Nanobody design against an Ensifer DUF4440 domain

A histidine on one strand of the target stands out at this site, with the starting nanobody's CDR3 loop gathered against it. The target is a DUF4440 domain-containing protein from an unclassified Ensifer, possibly just one domain of it.

Target sequence: MTLTAQNVLDTENARIKALVDKDIDQLEEILSPKLTYIHSNGHVDNKSQVIEKMRGGFRYAGLTRGKLHVEIYGNTAVMTGPMDVRFISANDPAETIQAMSAMVTQVWIQEENKPRMVAYQVAKTA

Starting nanobody: QVQLQESGGGTVQPGGSLKLSCSAAPELTRLINYMGWFRQAPGQEREFVAGIILDGGRTYYADSVKGRFTISRDNAMNAVYLQMNSVKAEDTAVYYCAAGAPEFWSPSEGFYDYWGQGTQVTVSS

All structures and outcomes here are computed, with each verdict coming from a predicted interface and none from an experiment. Residues are numbered sequentially along each chain, without an antibody numbering scheme. Each mutant is made from, and compared with, the baseline, meaning the best design so far. Replacements are always in the binder.

1. A101→V, in CDR3, is predicted to weaken binding sharply. The alanine lies against the target's strand histidine, H43, and its backbone hydrogen-bonds to target N41. With valine, the nanobody has no reliable placement. A branched side chain probably needs more room than this close approach allows. The baseline keeps A101.

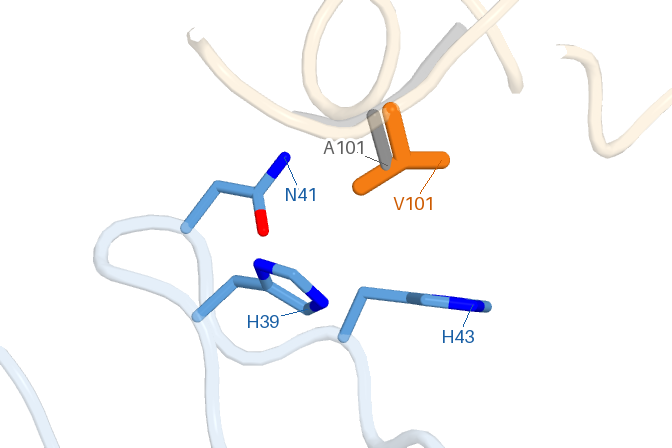
A101→V beside target H39, N41 and H43, with the old side chain in gray, the new one in orange and target residues in blue. Throughout, dashed lines are the polar contacts of just the one model drawn; the text counts only contacts that most of the models share.

2. With F104→Y in CDR3, the modelled interface deteriorates severely. F104 rests in a largely nonpolar patch formed by target V85, F87, Q98, A99 and M100. Tyrosine adds only a hydroxyl, yet the binding pose becomes uncertain, which suggests that the patch has neither space nor a partner for that group. F104 stays.

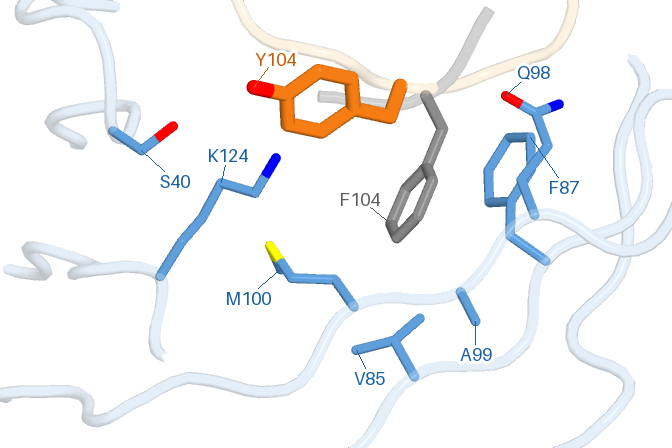
F104→Y, overlaid on the earlier pose, among target V85, F87, Q98, A99 and M100.

3. R58→H in CDR2 and S106→Y in CDR3 together have a strongly negative predicted effect. R58 hydrogen-bonds to target T96, while S106 only grazes target G57 and S89. The mutant yields no trustworthy complex and is dropped. Histidine may fall short of T96, or tyrosine may crowd the loop, but this pair cannot separate the possibilities.

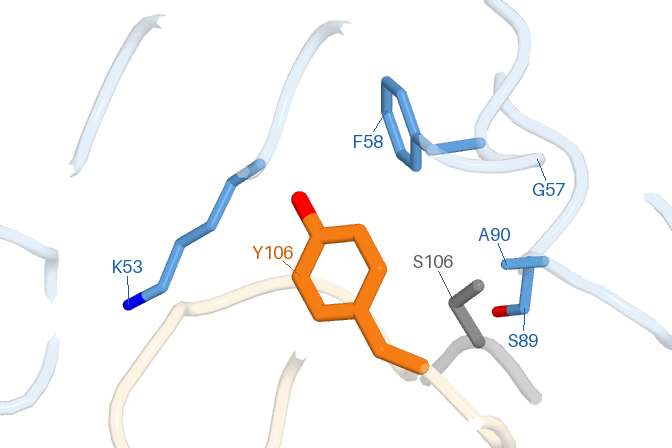
S106→Y near target G57, F58 and S89.

4. Combining R30→Y in CDR1 with Y114→T in CDR3 is predicted to weaken binding greatly. R30 hardly reaches target N41, whereas Y114 both lies against and hydrogen-bonds to target H43. No dependable pose remains. Losing the ring beside the histidine is a plausible cause, though R30→Y may contribute. Neither replacement is kept.

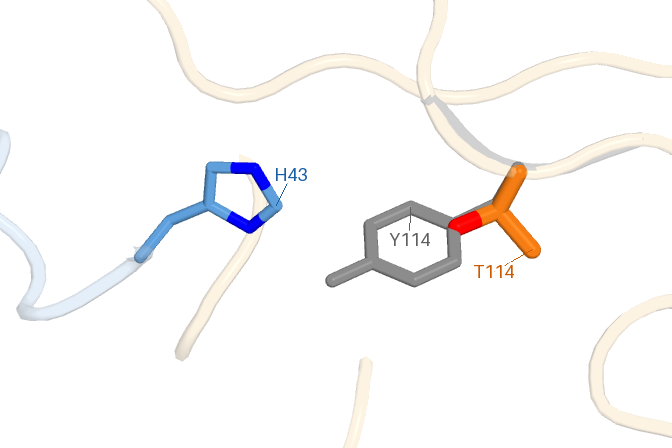
Y114→T, overlaid on the earlier pose, next to target H43.

5. The modelled interface improves with G110→R in CDR3. Glycine only brushes target K53. Arginine reaches along the target's helix, forming a salt bridge with E52, hydrogen-bonding to its backbone and resting against E52 and R55. These gains apparently outweigh the loss of packing between binder Y60 and target D92, and between binder S108 and target G56. This mutant becomes the baseline.

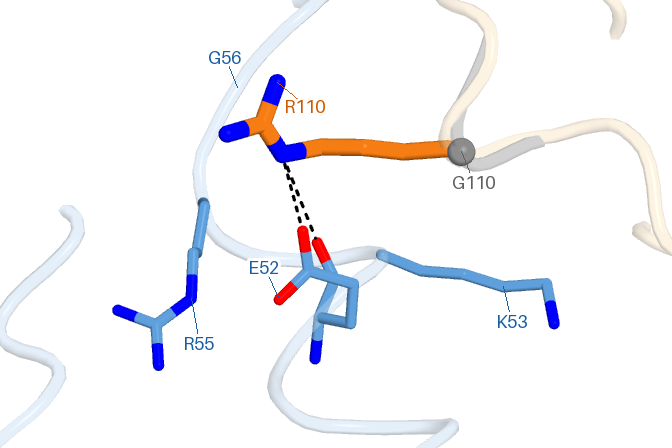
G110→R alongside target E52, K53, R55 and G56.

6. For F111→Y in CDR3, the predicted effect is negative and large. F111 sits against the target's aromatic F58 and F87, and the tyrosine version cannot be placed with confidence. As at position 104, a hydroxyl may be costly to bury among nonpolar neighbours. The baseline retains F111.

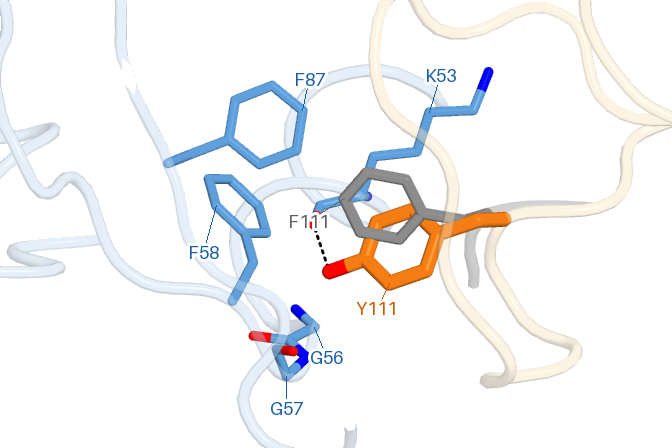
F111→Y near target K53, F58 and F87.

7. L31→I in CDR1, paired with E103→S in CDR3, makes the modelled interface deteriorate badly. L31 hydrogen-bonds to target N41 through its backbone. E103 hydrogen-bonds to target H39 and S40, including the S40 backbone, and packs against these residues and M100. The mutant has no settled pose and is discarded. Serine is probably too short to sustain that network, although the isoleucine cannot be cleared of a role.

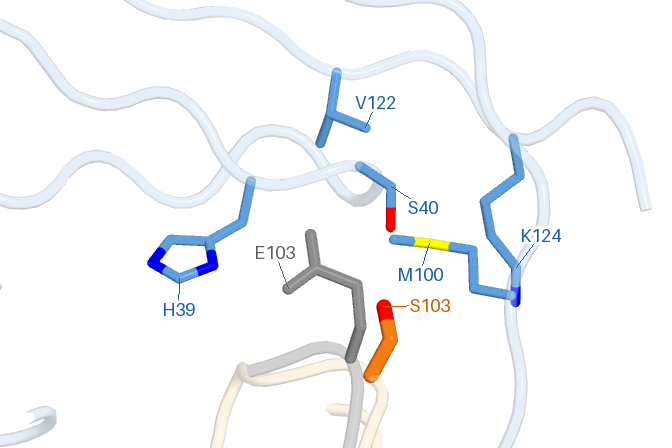
E103→S, overlaid on the earlier pose, with target H39, S40 and M100.

8. Together, L31→W in CDR1 and S106→M in CDR3 are predicted to weaken binding substantially. In this baseline, S106 hydrogen-bonds to the backbone of target G57, and L31 still has its backbone bond to target N41. Methionine lacks the serine hydroxyl, and tryptophan adds considerable bulk beside the N41 loop. Either could explain why no convincing complex forms in the model. Both are left behind.

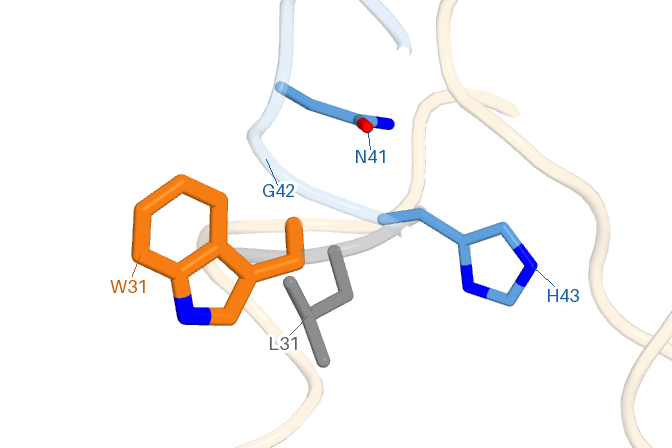
L31→W, overlaid on the earlier pose, beside target N41, G42 and H43.

9. R58→L in CDR2 leaves predicted binding essentially unchanged. Arginine hydrogen-bonds to and lies against target T96, while leucine makes no consistent contact. Elsewhere, binder L31 gains packing with target G42, and binder E103 loses it with target H39. The T96 contact therefore looks dispensable, which shifts suspicion in mutant 3 toward S106→Y without proving it. The baseline keeps R58.

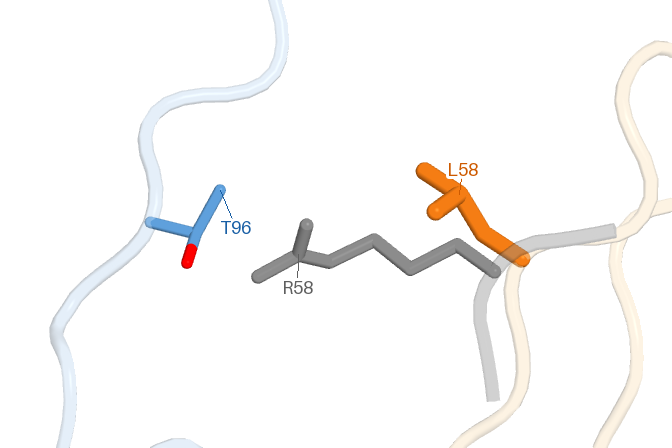
R58→L near target T96.

10. F104→G in CDR3 has a heavily negative predicted effect. Glycine removes the ring that covers target V85, F87, Q98, A99 and M100, and the pose is no longer dependable. Taken with the tyrosine result, this suggests that the patch needs filling and is particular about what fills it. F104 remains.

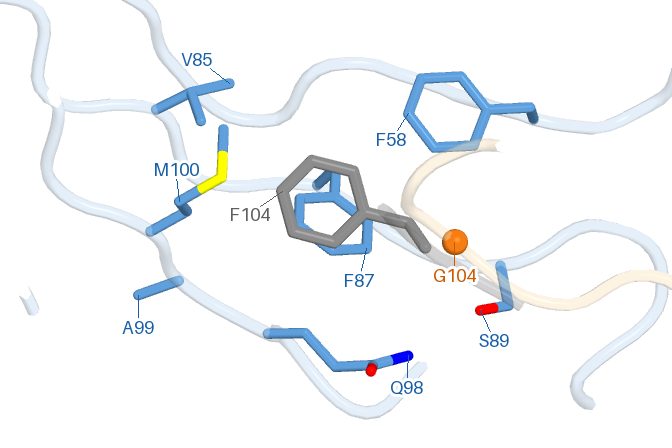
F104→G facing target V85, F87, Q98, A99 and M100.

11. The modelled interface deteriorates sharply with D113→Y in CDR3. The aspartate forms a salt bridge with target K53 and rests against H43, though it also lies near the like-charged target D45. Tyrosine would relieve that repulsion, but it gives up the salt bridge and adds bulk. The mutant lacks a credible pose, so those costs appear to dominate. D113 is retained.

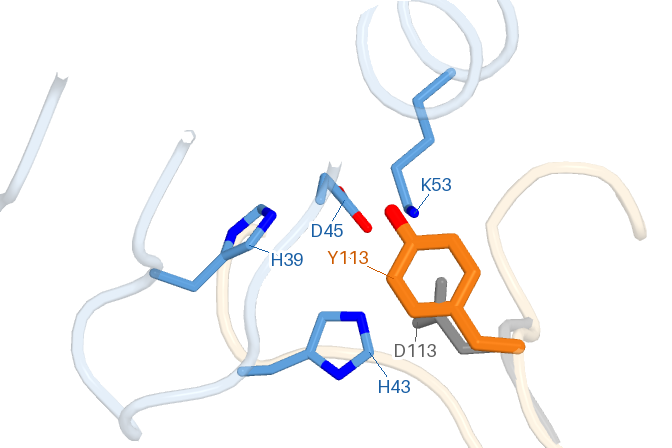
D113→Y, overlaid on the earlier pose, among target H43, D45 and K53.

12. S106→G in CDR3 is predicted to weaken binding by a wide margin. The serine's hydrogen bond to the backbone of target G57 goes, and the whole placement becomes doubtful. Glycine cannot be too bulky, so the missing hydroxyl or added loop flexibility is the likelier cause. The tyrosine and methionine mutants are consistent with a need for a small polar residue, though each carries another replacement. S106 stays.

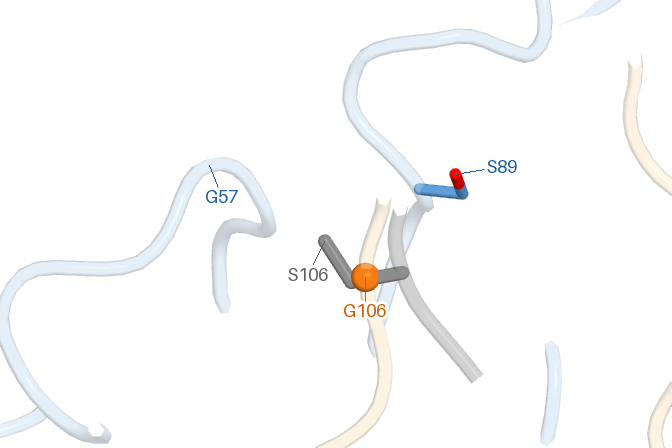
S106→G close to target G57 and S89.

13. With R110→K in CDR3, the predicted effect is strongly negative. Lysine preserves the salt bridge and packing with target E52, but loses arginine's hydrogen bond to the E52 backbone and its contact with target R55. Positive charge alone is evidently insufficient in the model. Arginine's longer reach and broad, hydrogen-bonding tip probably matter, and it remains in the baseline.

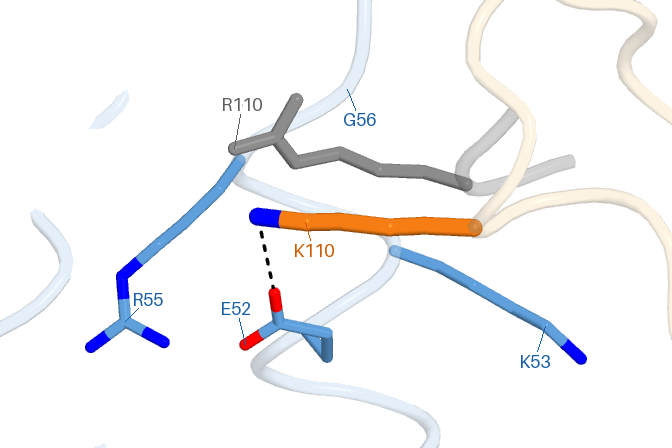
R110→K alongside target E52, K53 and R55.

14. P102→F in CDR3 is predicted to strengthen binding. Proline touches only target K53 in this baseline, whereas phenylalanine packs against target H39, M54 and F87, apparently filling a space between the helix and the strands. Binder R110 trades its packing on target R55 for K53, and binder E103 loses a hydrogen bond to target S40. The added nonpolar contact seems to more than compensate, and F102 is carried forward.

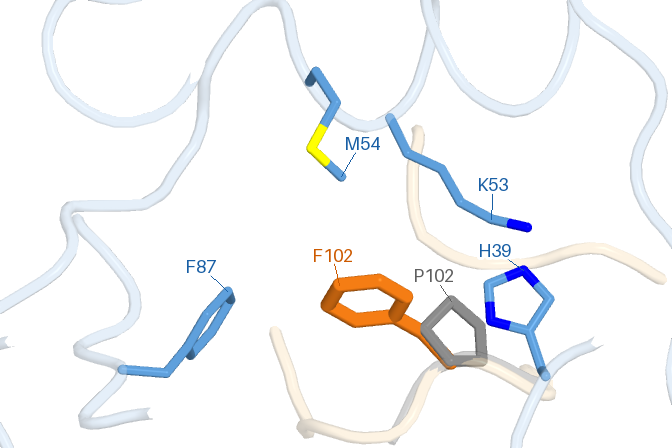
P102→F among target H39, K53, M54 and F87.

15. F111→M in CDR3 has a roughly neutral predicted effect. Methionine lies against target K53 and F58, just as phenylalanine now does. The hydrogen bond to target N41 passes from binder L31 to N33, while binder R110 regains target R55 but loses its K53 packing and its bond to the E52 backbone. Given the tyrosine result on an earlier baseline, nonpolar character seems more important here than a ring. F111 is kept.

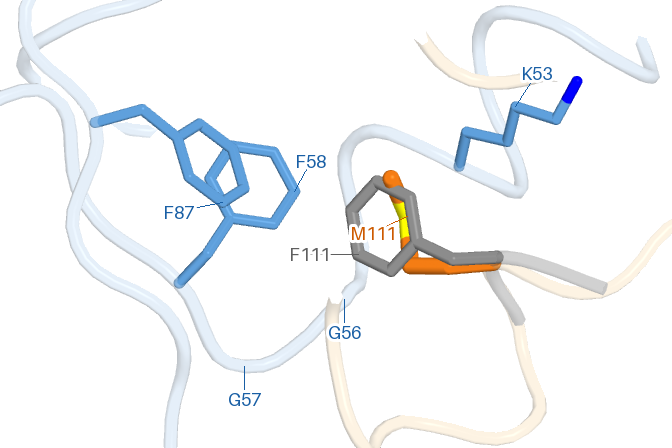
F111→M near target K53, F58 and F87.

16. With T29→I in CDR1 and W105→F in CDR3, the modelled interface improves. Neither residue at position 29 makes lasting contact with the target. F105 keeps tryptophan's backbone hydrogen bond to target Q98, but gives up the one to S89 and the packing on D92. In CDR1, the backbone of I32 and the residue N33 take over from L31 in bonding to target N41. That rearrangement may help, but the contacts do not clearly explain the gain, and neither replacement can be credited alone. Both enter the baseline.

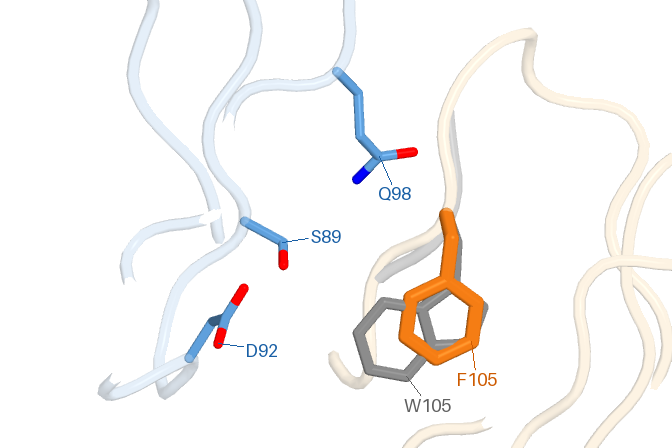
W105→F beside target S89, D92 and Q98.

17. D113→Y in CDR3, made on this newer baseline, is again predicted to weaken binding greatly. The aspartate now hydrogen-bonds to target H43, in addition to packing against it and pairing with target K53. Tyrosine once more leaves the placement unreliable. Seeing this on different baselines supports a preference for a compact acid, despite the nearby target D45. D113 stays.

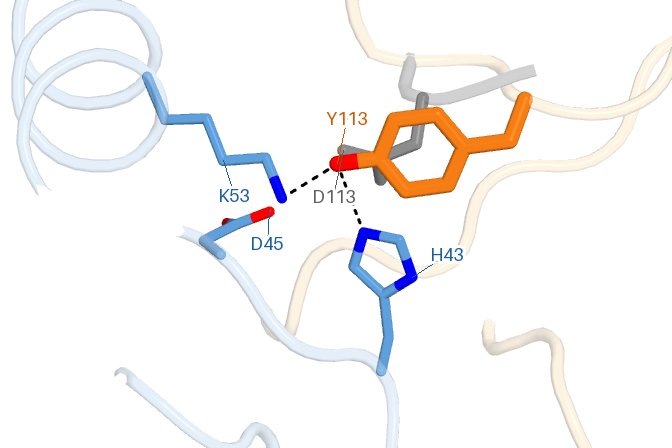
D113→Y among target H43, D45 and K53.

The best design overall is mutant 16, which carries T29→I, P102→F, W105→F and G110→R. Its interface is modelled with confidence, and it is predicted to bind far better than the starting nanobody.

Final nanobody: QVQLQESGGGTVQPGGSLKLSCSAAPELIRLINYMGWFRQAPGQEREFVAGIILDGGRTYYADSVKGRFTISRDNAMNAVYLQMNSVKAEDTAVYYCAAGAFEFFSPSERFYDYWGQGTQVTVSS

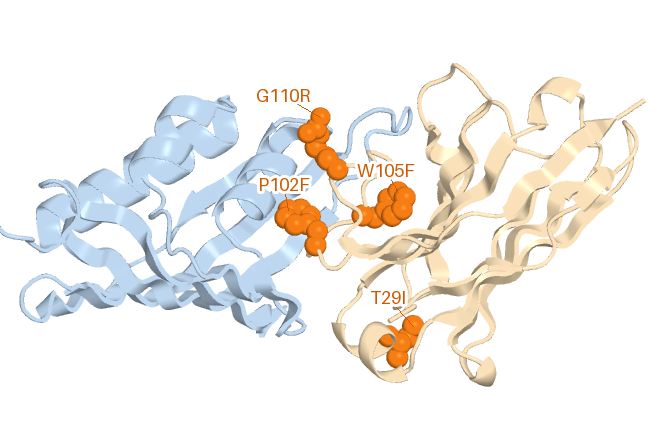
The final complex, with the target in pale blue, the binder in pale orange and the side chains that differ from the start as orange spheres.

The predictions favor a binder whose CDR3 carries the interface with a nonpolar core. They favor phenylalanine at 104 for the patch around target V85, F87 and M100, phenylalanine at 102 against target H39, M54 and F87, and phenylalanine or methionine at 111 against target K53 and F58.

Around that core, they favor specific polar partners: R110 for target E52, D113 for target K53 and H43, and S106 for the backbone of target G57. Position 101 does better with alanine than with valine beside target H43. E103 at target H39 and S40, and Y114 at target H43, look worth keeping, though each is tested only alongside another replacement. CDR1 reaches target N41 in more than one arrangement, and R58 in CDR2 appears replaceable.

The predictions argue against adding a hydroxyl to the rings at 104 or 111, stripping 104 or 106 down to glycine, putting tyrosine at 113, and treating lysine as a stand-in for arginine at 110.